# Side-chain changes in a nanobody designed against glycine cleavage system H protein

The starting design was a 121-residue nanobody modelled against bacterial glycine cleavage system H protein, with its CDR3 loop making most of the contact.

Target sequence: MKFTEEHEWLREEDGEMVVGITIHAAEQLGDVVFVELPEEGTVVSKDDEVVVIESVKAASDILAPVDGEITEVNSALADNPSLVNEDPQGDAWFFKMKISDPSQLDEFMDEAGYQKFIG

Starting binder sequence: EVQLVESGGGVVQPGGSLRLSCAASGFTISNYTLYWYRQAAGIERELIARIDERGKTYYVDSVKGRFTISRDNSENTMYLQMNSLRAEDTGLYYCAAIDRGIRRWLREFYWGQGTLVTVSS

Predicted complex (target, then binder):
Amino acid sequence: MKFTEEHEWLREEDGEMVVGITIHAAEQLGDVVFVELPEEGTVVSKDDEVVVIESVKAASDILAPVDGEITEVNSALADNPSLVNEDPQGDAWFFKMKISDPSQLDEFMDEAGYQKFIG
Amino acid sequence: EVQLVESGGGVVQPGGSLRLSCAASGFTISNYTLYWYRQAAGIERELIARIDERGKTYYVDSVKGRFTISRDNSENTMYLQMNSLRAEDTGLYYCAAIDRGIRRWLREFYWGQGTLVTVSS
């Protein structure tokens, strides 16, 4: 599992990348009330804004961690945004994507590195 | 000074209508996502309507079909048209704004002071 400085986690599943936010990010946001997911098939570049997340007190975005194409979204999050707080690194995955250049993953942290990054 | 000022609240009978306004000063709303939140006594604020910078709208189920959020960027003002009002719509209505033109991991809302809506016979 890889982690970004934008508080995203990345795991590989069946040749695709699954993307979500960390427990730390979900705690910073507080109670999530709104999620807007991308359309499946959207072509993205690294750092494009892909998902809108809003809580009772704050807003954030999930950025595309790498170049690629969105293949699947977790529509349960739009229907039940509080799942983001309940299981951020499990059931509350946001989208899956195919990646154009796997070498873009080389800059990301492992879990130990991420824990050191957040302090 | 950045300010959001709500107006248009009041007392209305069930089934009635009311139009709220949210006037912004100290910034222009064109690149902002705008919101109406409502707070009933003893309950946390709840999102009720959202309109993004492109004009795309979202409503929670309890107000869908009865309330209409709109924005007028030339007047720097957002509106909430509330129809078919019910007793459970009573509460303090806040407008809020988020700057979508600034990229930060965590962005805080700008809030108004609220306008009171009372639905009672």

Residues are numbered sequentially along each chain, not by an antibody scheme. CDR3 lay along target residues Lys57 to Asp61 and reached the helix bearing Ala25, Gln28 and Leu29, while CDR1 and CDR2 faced target Phe34, Glu36 and Glu54. All structures and binding effects were computed rather than measured. Each mutant was built from and compared with the best design so far, called the reference.

## 1. T33V+Y58A+L106G+R107Q

Binder Thr33 grazed target Glu54, Tyr58 rested on target Phe34, and Leu106 on target Leu29 and Ala58. Binder Arg107 made a backbone hydrogen bond with target Ala59 and a salt bridge with Asp61. According to the structural model, the changes decreased binding. No reliable pose emerged. Lost packing and lost charge were both plausible causes.

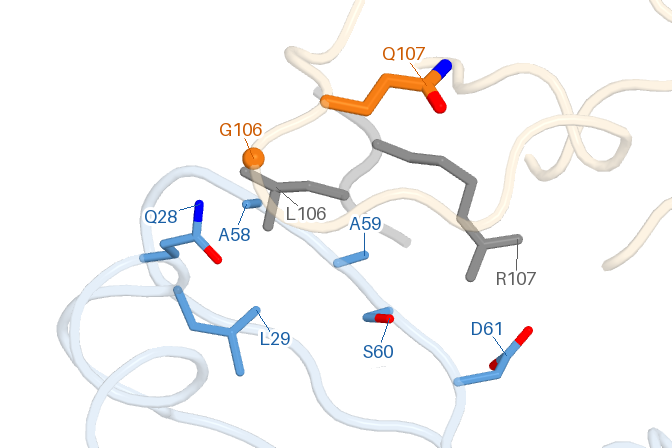
L106G and R107Q near target Leu29, Ala58, Ala59 and Asp61, with old side chains gray, new ones orange and target residues blue. In every panel, a dashed line is a polar contact in that particular model; the discussion ignores those that don't recur across predictions.

## 2. R50Y+K56R

In CDR2, Arg50 lay against target Phe34 and formed a salt bridge with Glu54, while Lys56 paired with target Glu36. In the prediction, the changes rendered the binder far less sticky toward the target. The complex could not be placed with confidence. Because arginine preserved the charge at position 56, losing it at position 50 was the likelier cause.

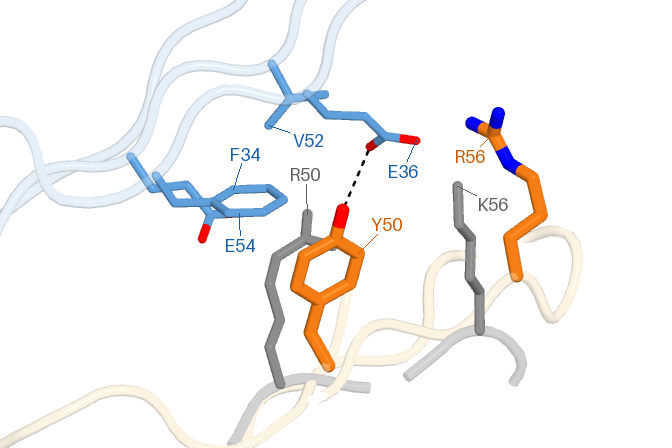
R50Y and K56R near target Phe34, Glu36 and Glu54.

## 3. R107F

This change replaced only the CDR3 arginine that paired with target Asp61. The predicted consequence was that binding worsened. No dependable pose was found, but phenylalanine cannot form a salt bridge and probably left the aspartate short of a partner.

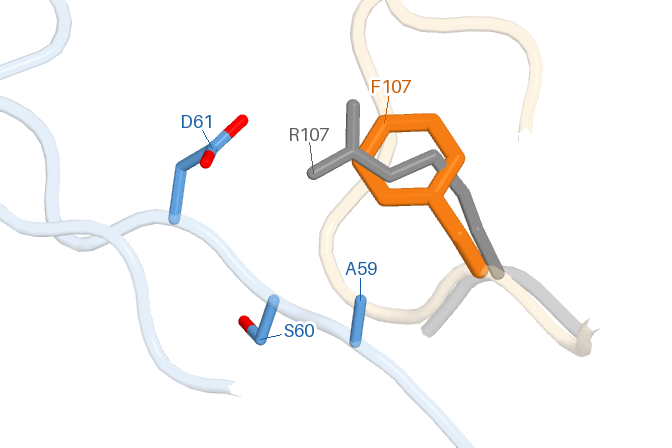
R107F near target Ala59, Ser60 and Asp61.

## 4. R54N

Arg54 of CDR2 only brushed target Glu36. According to the model, asparagine left binding essentially unaffected. It made no consistent target contact, suggesting that this peripheral charge contributed little. The change was not kept.

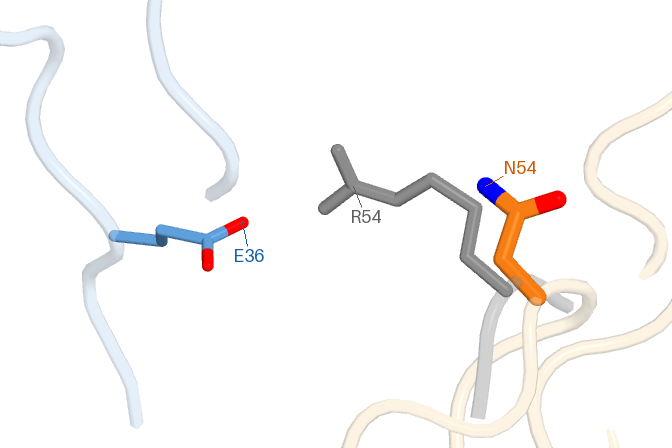
R54N near target Glu36.

## 5. R50K

Binder Arg50, which contacted target Phe34 and Glu54, became lysine. The modelled binder was about as sticky as before, and the reference stood. Lys50 kept the packing and the salt bridge, and binder Phe109 gained a backbone hydrogen bond with target Lys57. Either long, positive side chain apparently suited this site.

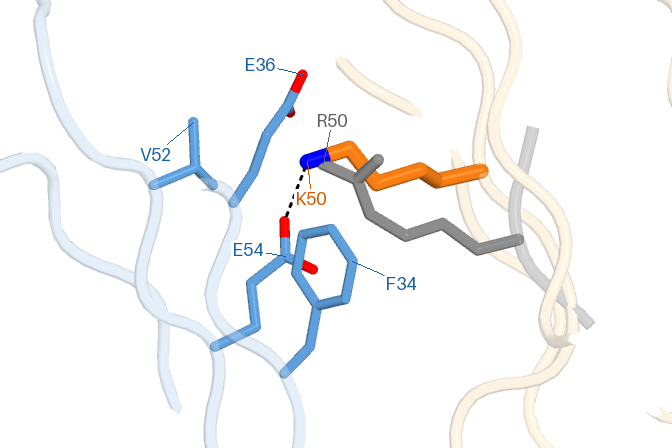
R50K near target Phe34, Val52 and Glu54.

## 6. R100Y+R103V+W105N+L106N

In CDR3, Arg100 bridged target Glu49 and Asp61, and Arg103 bonded to the backbone of target Asp47. Binder Trp105 covered target His7, Ala25 and Ser60, and Leu106 met target Leu29 and Ala58. Computed binding worsened greatly, and no credible pose remained. Removing charges and hydrophobic bulk together probably stripped the loop of much of its hold.

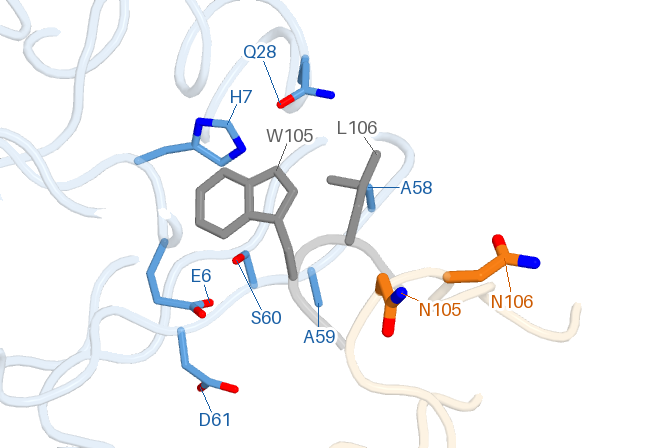
W105N and L106N, laid onto the earlier design's pose, near target His7, Gln28, Ala58 and Ser60.

## 7. Y58W+R107K

Binder Tyr58 lay on target Phe34, and Arg107 engaged target Ala59 and Asp61. According to the model, the pair increased binding, and this mutant became the reference. Trp58 and Lys107 kept the same partners. The larger ring may have covered Phe34 more fully, but the contacts did not show which change helped.

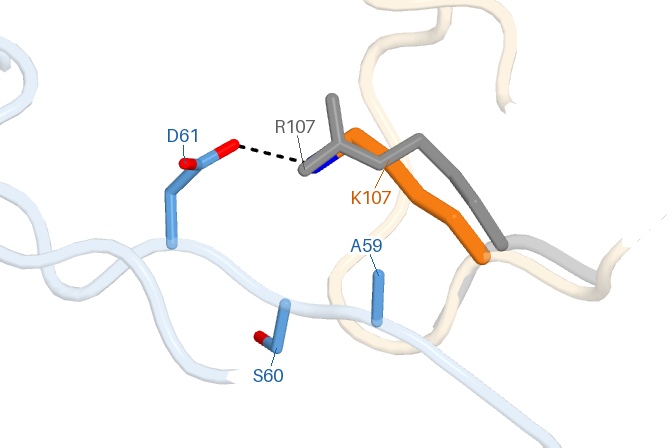
R107K near target Ala59, Ser60 and Asp61.

## 8. R103Y+W105Y+L106F+K107V

In the reference, Arg103 grazed target Asp47, while Trp105 lay between target His7 and the helix, hydrogen bonding to Ser60 and the Glu6 backbone. Binder Leu106 touched target Gln28, Leu29 and Ala58, and Lys107 paired with target Asp61. The changes rendered the binder far less sticky in the prediction.

Binder Tyr103 made only glancing contacts, Tyr105 packed against just target Glu6 and His7, and Phe106 kept the leucine's partners. Val107 retained the backbone bond without the salt bridge. The losses at binder positions 105 and 107 were the likeliest causes.

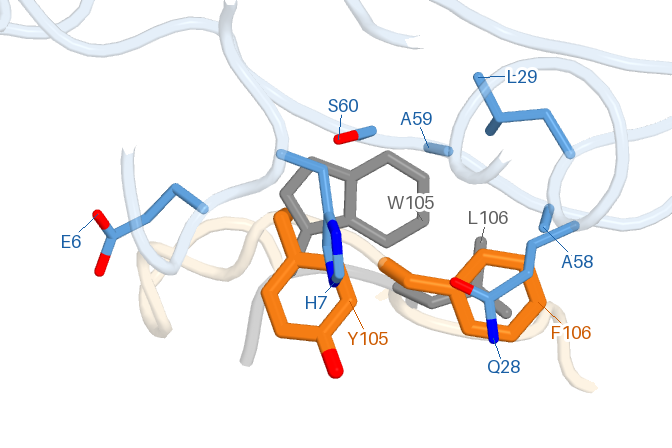
W105Y and L106F near target Glu6, His7, Gln28, Leu29 and Ala58.

## 9. F109I

Phe109 of CDR3 rested against target Lys57 and Ala58. With isoleucine, predicted binding held, and the reference was retained. Ile109 kept those contacts and also reached target Val56, so an aromatic ring seemed unnecessary for packing against this loop.

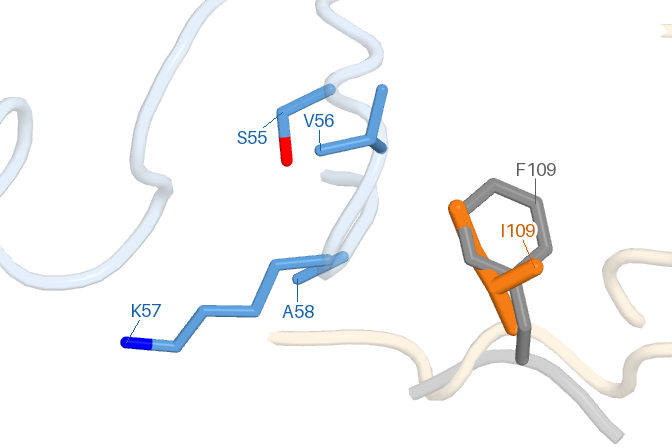
F109I near target Val56, Lys57 and Ala58.

## 10. R54K+W58A+L106G+K107Q

Binder Arg54 had no stable partner, but Trp58 covered target Phe34, Leu106 met the target helix and Ala58, and Lys107 paired with target Asp61. According to the model, the changes sharply decreased binding. The pose was uncertain. As in mutant 1, the likely cause was the removal of hydrophobic surface together with a paired charge.

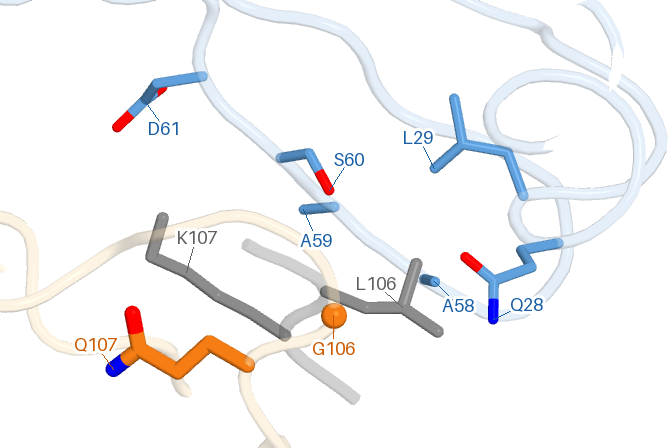
L106G and K107Q near target Gln28, Leu29, Ala58 and Asp61.

## 11. R100L

Arg100 of CDR3 formed salt bridges with target Glu49 and Asp61. Leucine rendered the modelled binder far less sticky, with no trustworthy pose. This single change suggested that the acidic patch needed a positive partner here, which a hydrocarbon side chain could not supply.

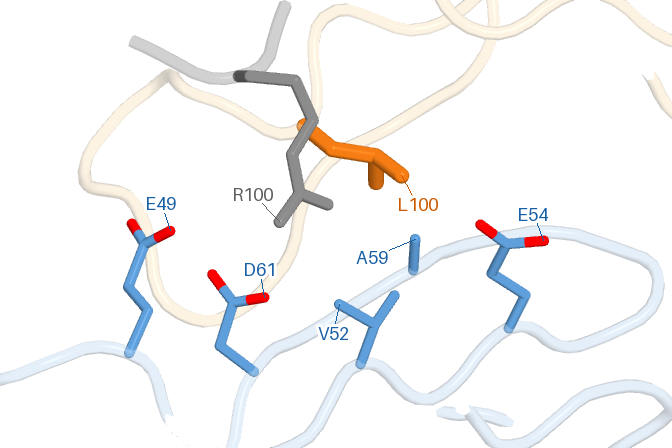
R100L near target Glu49, Ala59 and Asp61.

## 12. I98N

Ile98 of CDR3 sat against target Ala59. With asparagine, computed binding improved, and the change was carried forward. Asn98 only skimmed Ala59, but binder Arg103 reached target Leu63, and Phe109 gained packing on target Ala59 and a backbone hydrogen bond with Lys57. The less bulky residue may have let neighbouring parts of CDR3 settle closer.

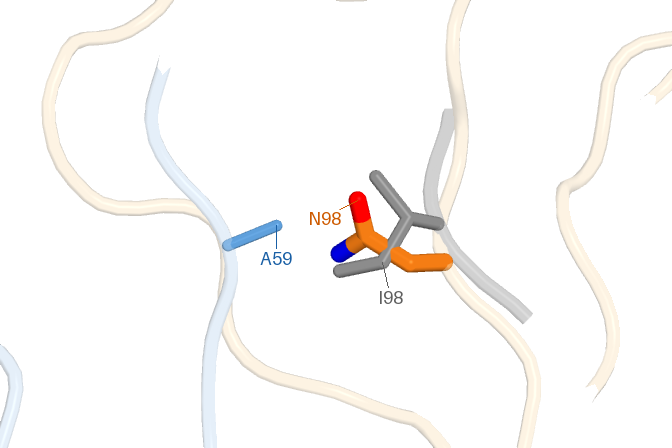
I98N near target Ala59.

## 13. K107I

Binder Lys107 lay against target Ala59, bonded to its backbone and paired with Asp61. According to the model, isoleucine greatly decreased binding. Of those contacts, only the backbone bond survived.

Binder Arg100 also lost its salt bridge to target Glu49, and Tyr37 and Trp105 lost hydrogen bonds to target Ser55 and Ser60, respectively. New contacts from binder Arg103 to target Glu49 and from Leu106 to target Ser60 did not compensate. The charge at position 107 probably helped align the surrounding loop.

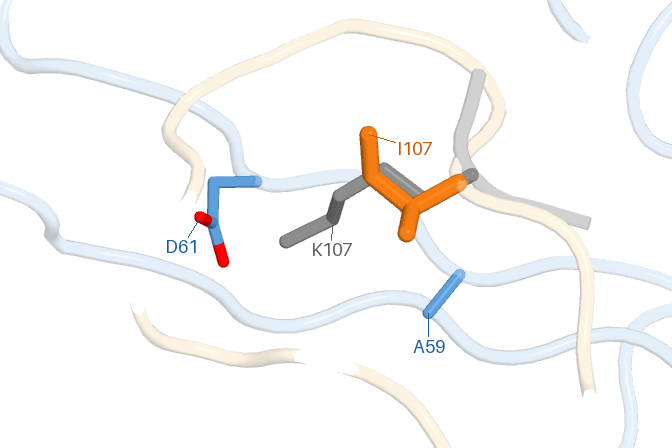
K107I near target Ala59 and Asp61.

## 14. Y35R+R50K+W105D+F109T

Binder Tyr35 hydrogen bonded to target Glu54, which also paired with binder Arg50. In CDR3, Trp105 covered target His7, Ala25, Leu29 and Ser60, and Phe109 lay along target Lys57 to Ala59. Predicted binding worsened severely, leaving no reliable pose. R50K had been tolerated alone. Placing a small acid in the tryptophan's site was a plausible cause, although it was not isolated.

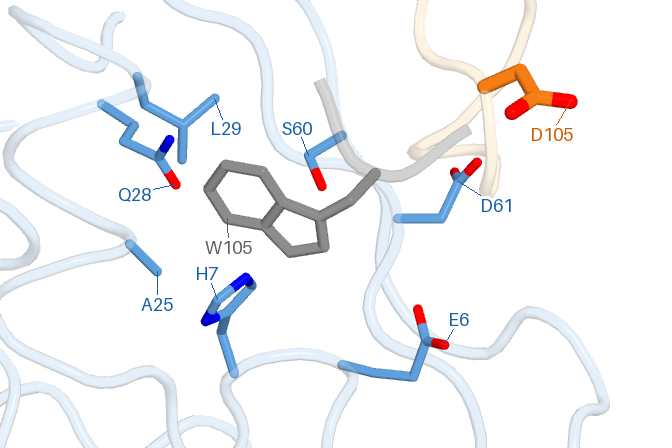
W105D, laid onto the earlier design's pose, near target His7, Ala25, Leu29 and Ser60.

## 15. F109I

With Asn98 in place, binder Phe109 touched target Lys57, Ala58 and Ala59 and bonded to the Lys57 backbone. Isoleucine rendered the binder stickier in the prediction, giving a new reference.

Ile109 kept only the packing on target Lys57 and Ala58. Binder Asn98 closed onto target Ala59 and Trp111 onto target Val56, while Tyr37 lost its bond to target Ser55 and Leu106 left target Ala58. These exchanges did not clearly explain the gain, but the contrast with mutant 9 suggested that it depended on I98N.

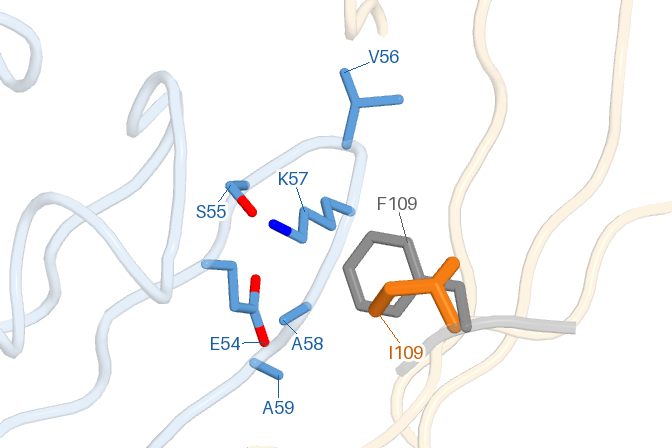
F109I near target Val56, Lys57, Ala58 and Ala59.

## 16. I109Y

Binder Ile109 contacted target Lys57 and Ala58. According to the model, tyrosine left binding about the same, so isoleucine stayed. Tyr109 spread across target Val56 to Ala59 and hydrogen bonded to the Ser55 and Ala58 backbones, and binder Leu106 regained target Ala58. However, binder Tyr37 and Trp111 left target Val56, and Asn98 left target Ala59, which may have cancelled the gains.

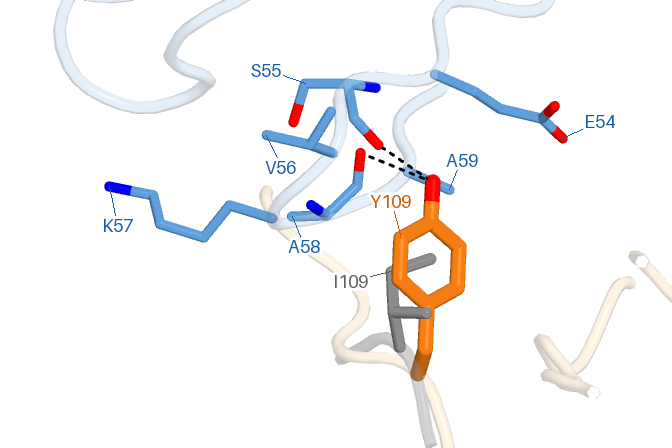
I109Y near target Ser55, Val56, Lys57, Ala58 and Ala59.

## 17. N31T+T33V+R104E+K107R

Binder Asn31 and Arg104 had no persistent target contact, Thr33 grazed target Glu54, and Lys107 engaged target Ala59 and Asp61. Computed binding improved, and all four changes entered the reference.

Arg107 kept the lysine's contacts and added packing on target Ser60, while the other changed residues remained peripheral. Binder Leu106 regained target Ala58, and Ile109 bonded to the target Lys57 backbone. Binder Trp105 traded its hydrogen bond with target Gln28 for packing and left Leu29, and Arg103 lost a salt bridge to target Glu49. No single change could be credited.

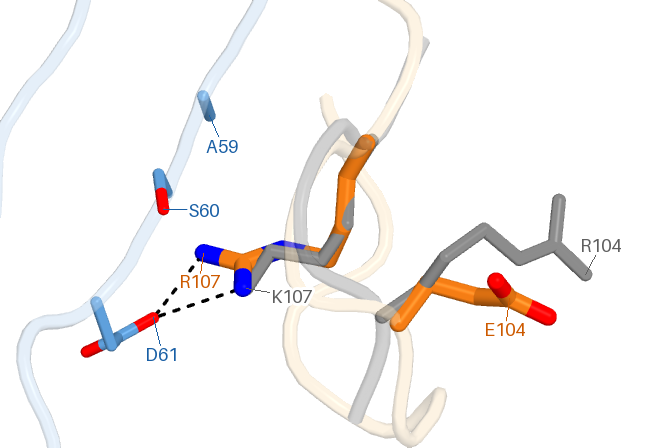
K107R and R104E, shown with target Ala59, Ser60 and Asp61.

## 18. W58F

Trp58 of CDR2 lay against target Phe34. Phenylalanine rendered the modelled binder neither clearly more nor less sticky and was not adopted. It kept that contact, although binder Arg107 no longer packed against target Ser60. A smaller aromatic ring appeared sufficient.

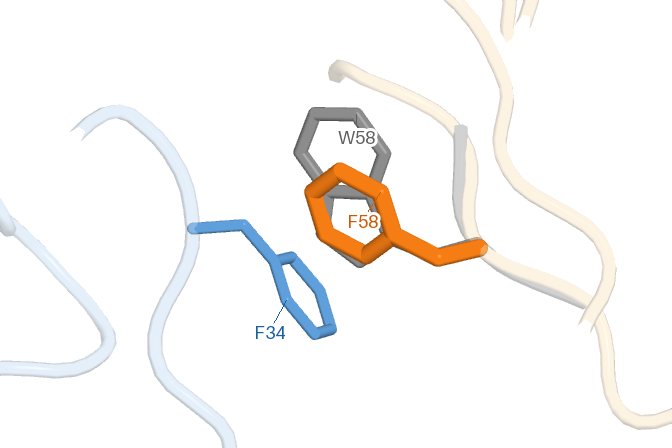
W58F near target Phe34.

## 19. S30R+Y32F+N98V+R100K

Ser30 and Tyr32 of CDR1 had no regular target partners. Binder Asn98 touched target Ala59, and Arg100 bridged target Glu49 and Asp61. Predicted binding held, and the reference was unchanged. The new CDR1 residues stayed unengaged, and Val98 and Lys100 reproduced the old contacts, while binder Arg107 lost its packing on target Ser60. Unlike leucine, lysine presumably served at position 100 because it preserved the charge.

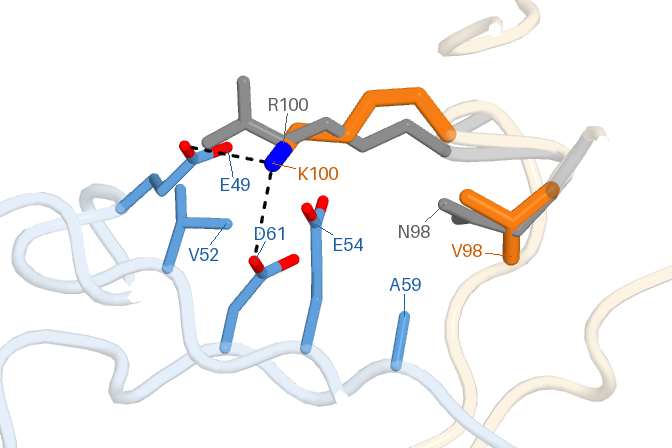
R100K and N98V near target Glu49, Ala59 and Asp61.

## Final design and target preferences

Mutant 17 was the best design overall, with a confidently modelled interface and far better predicted binding than the start. It carried N31T+T33V+Y58W+I98N+R104E+F109I, position 107 having returned to arginine.

Final binder sequence: EVQLVESGGGVVQPGGSLRLSCAASGFTISTYVLYWYRQAAGIERELIARIDERGKTWYVDSVKGRFTISRDNSENTMYLQMNSLRAEDTGLYYCAANDRGIREWLREIYWGQGTLVTVSS

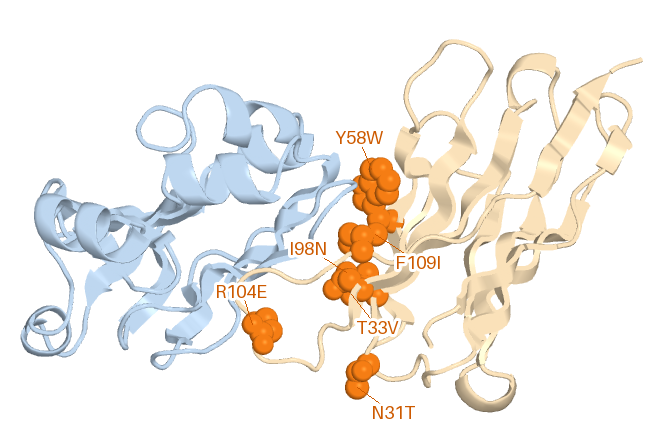
The final complex, with the target pale blue, the binder pale orange and side chains that differ from the start as orange spheres.

The predictions favored positive side chains facing the target's acidic residues. The evidence was clearest at binder position 100, opposite target Glu49 and Asp61, and position 107, opposite Asp61. Position 50, opposite target Glu54, appeared similar. Arginine or lysine served at each. Binder Tyr35 and Lys56 also engaged target Glu54 and Glu36, respectively, but were never changed alone.

Around these charges, the favored designs placed an aromatic ring at binder position 58 on target Phe34, with Trp105 and Leu106 against the target helix, although the evidence against replacing the latter pair came only from combined changes. The CDR3 backbone hydrogen bonded to target Lys57, Ala59 and Ser60. Alongside binder Asn98, isoleucine or tyrosine at position 109 best suited the target loop from Val56 to Ala58. Peripheral binder positions 30 to 33, 54 and 104 tolerated substitution.

The predictions disfavored uncharged residues at binder positions 100 and 107, and probably 50, as well as combinations that cut back the large hydrophobic side chains at 58, 105 and 106.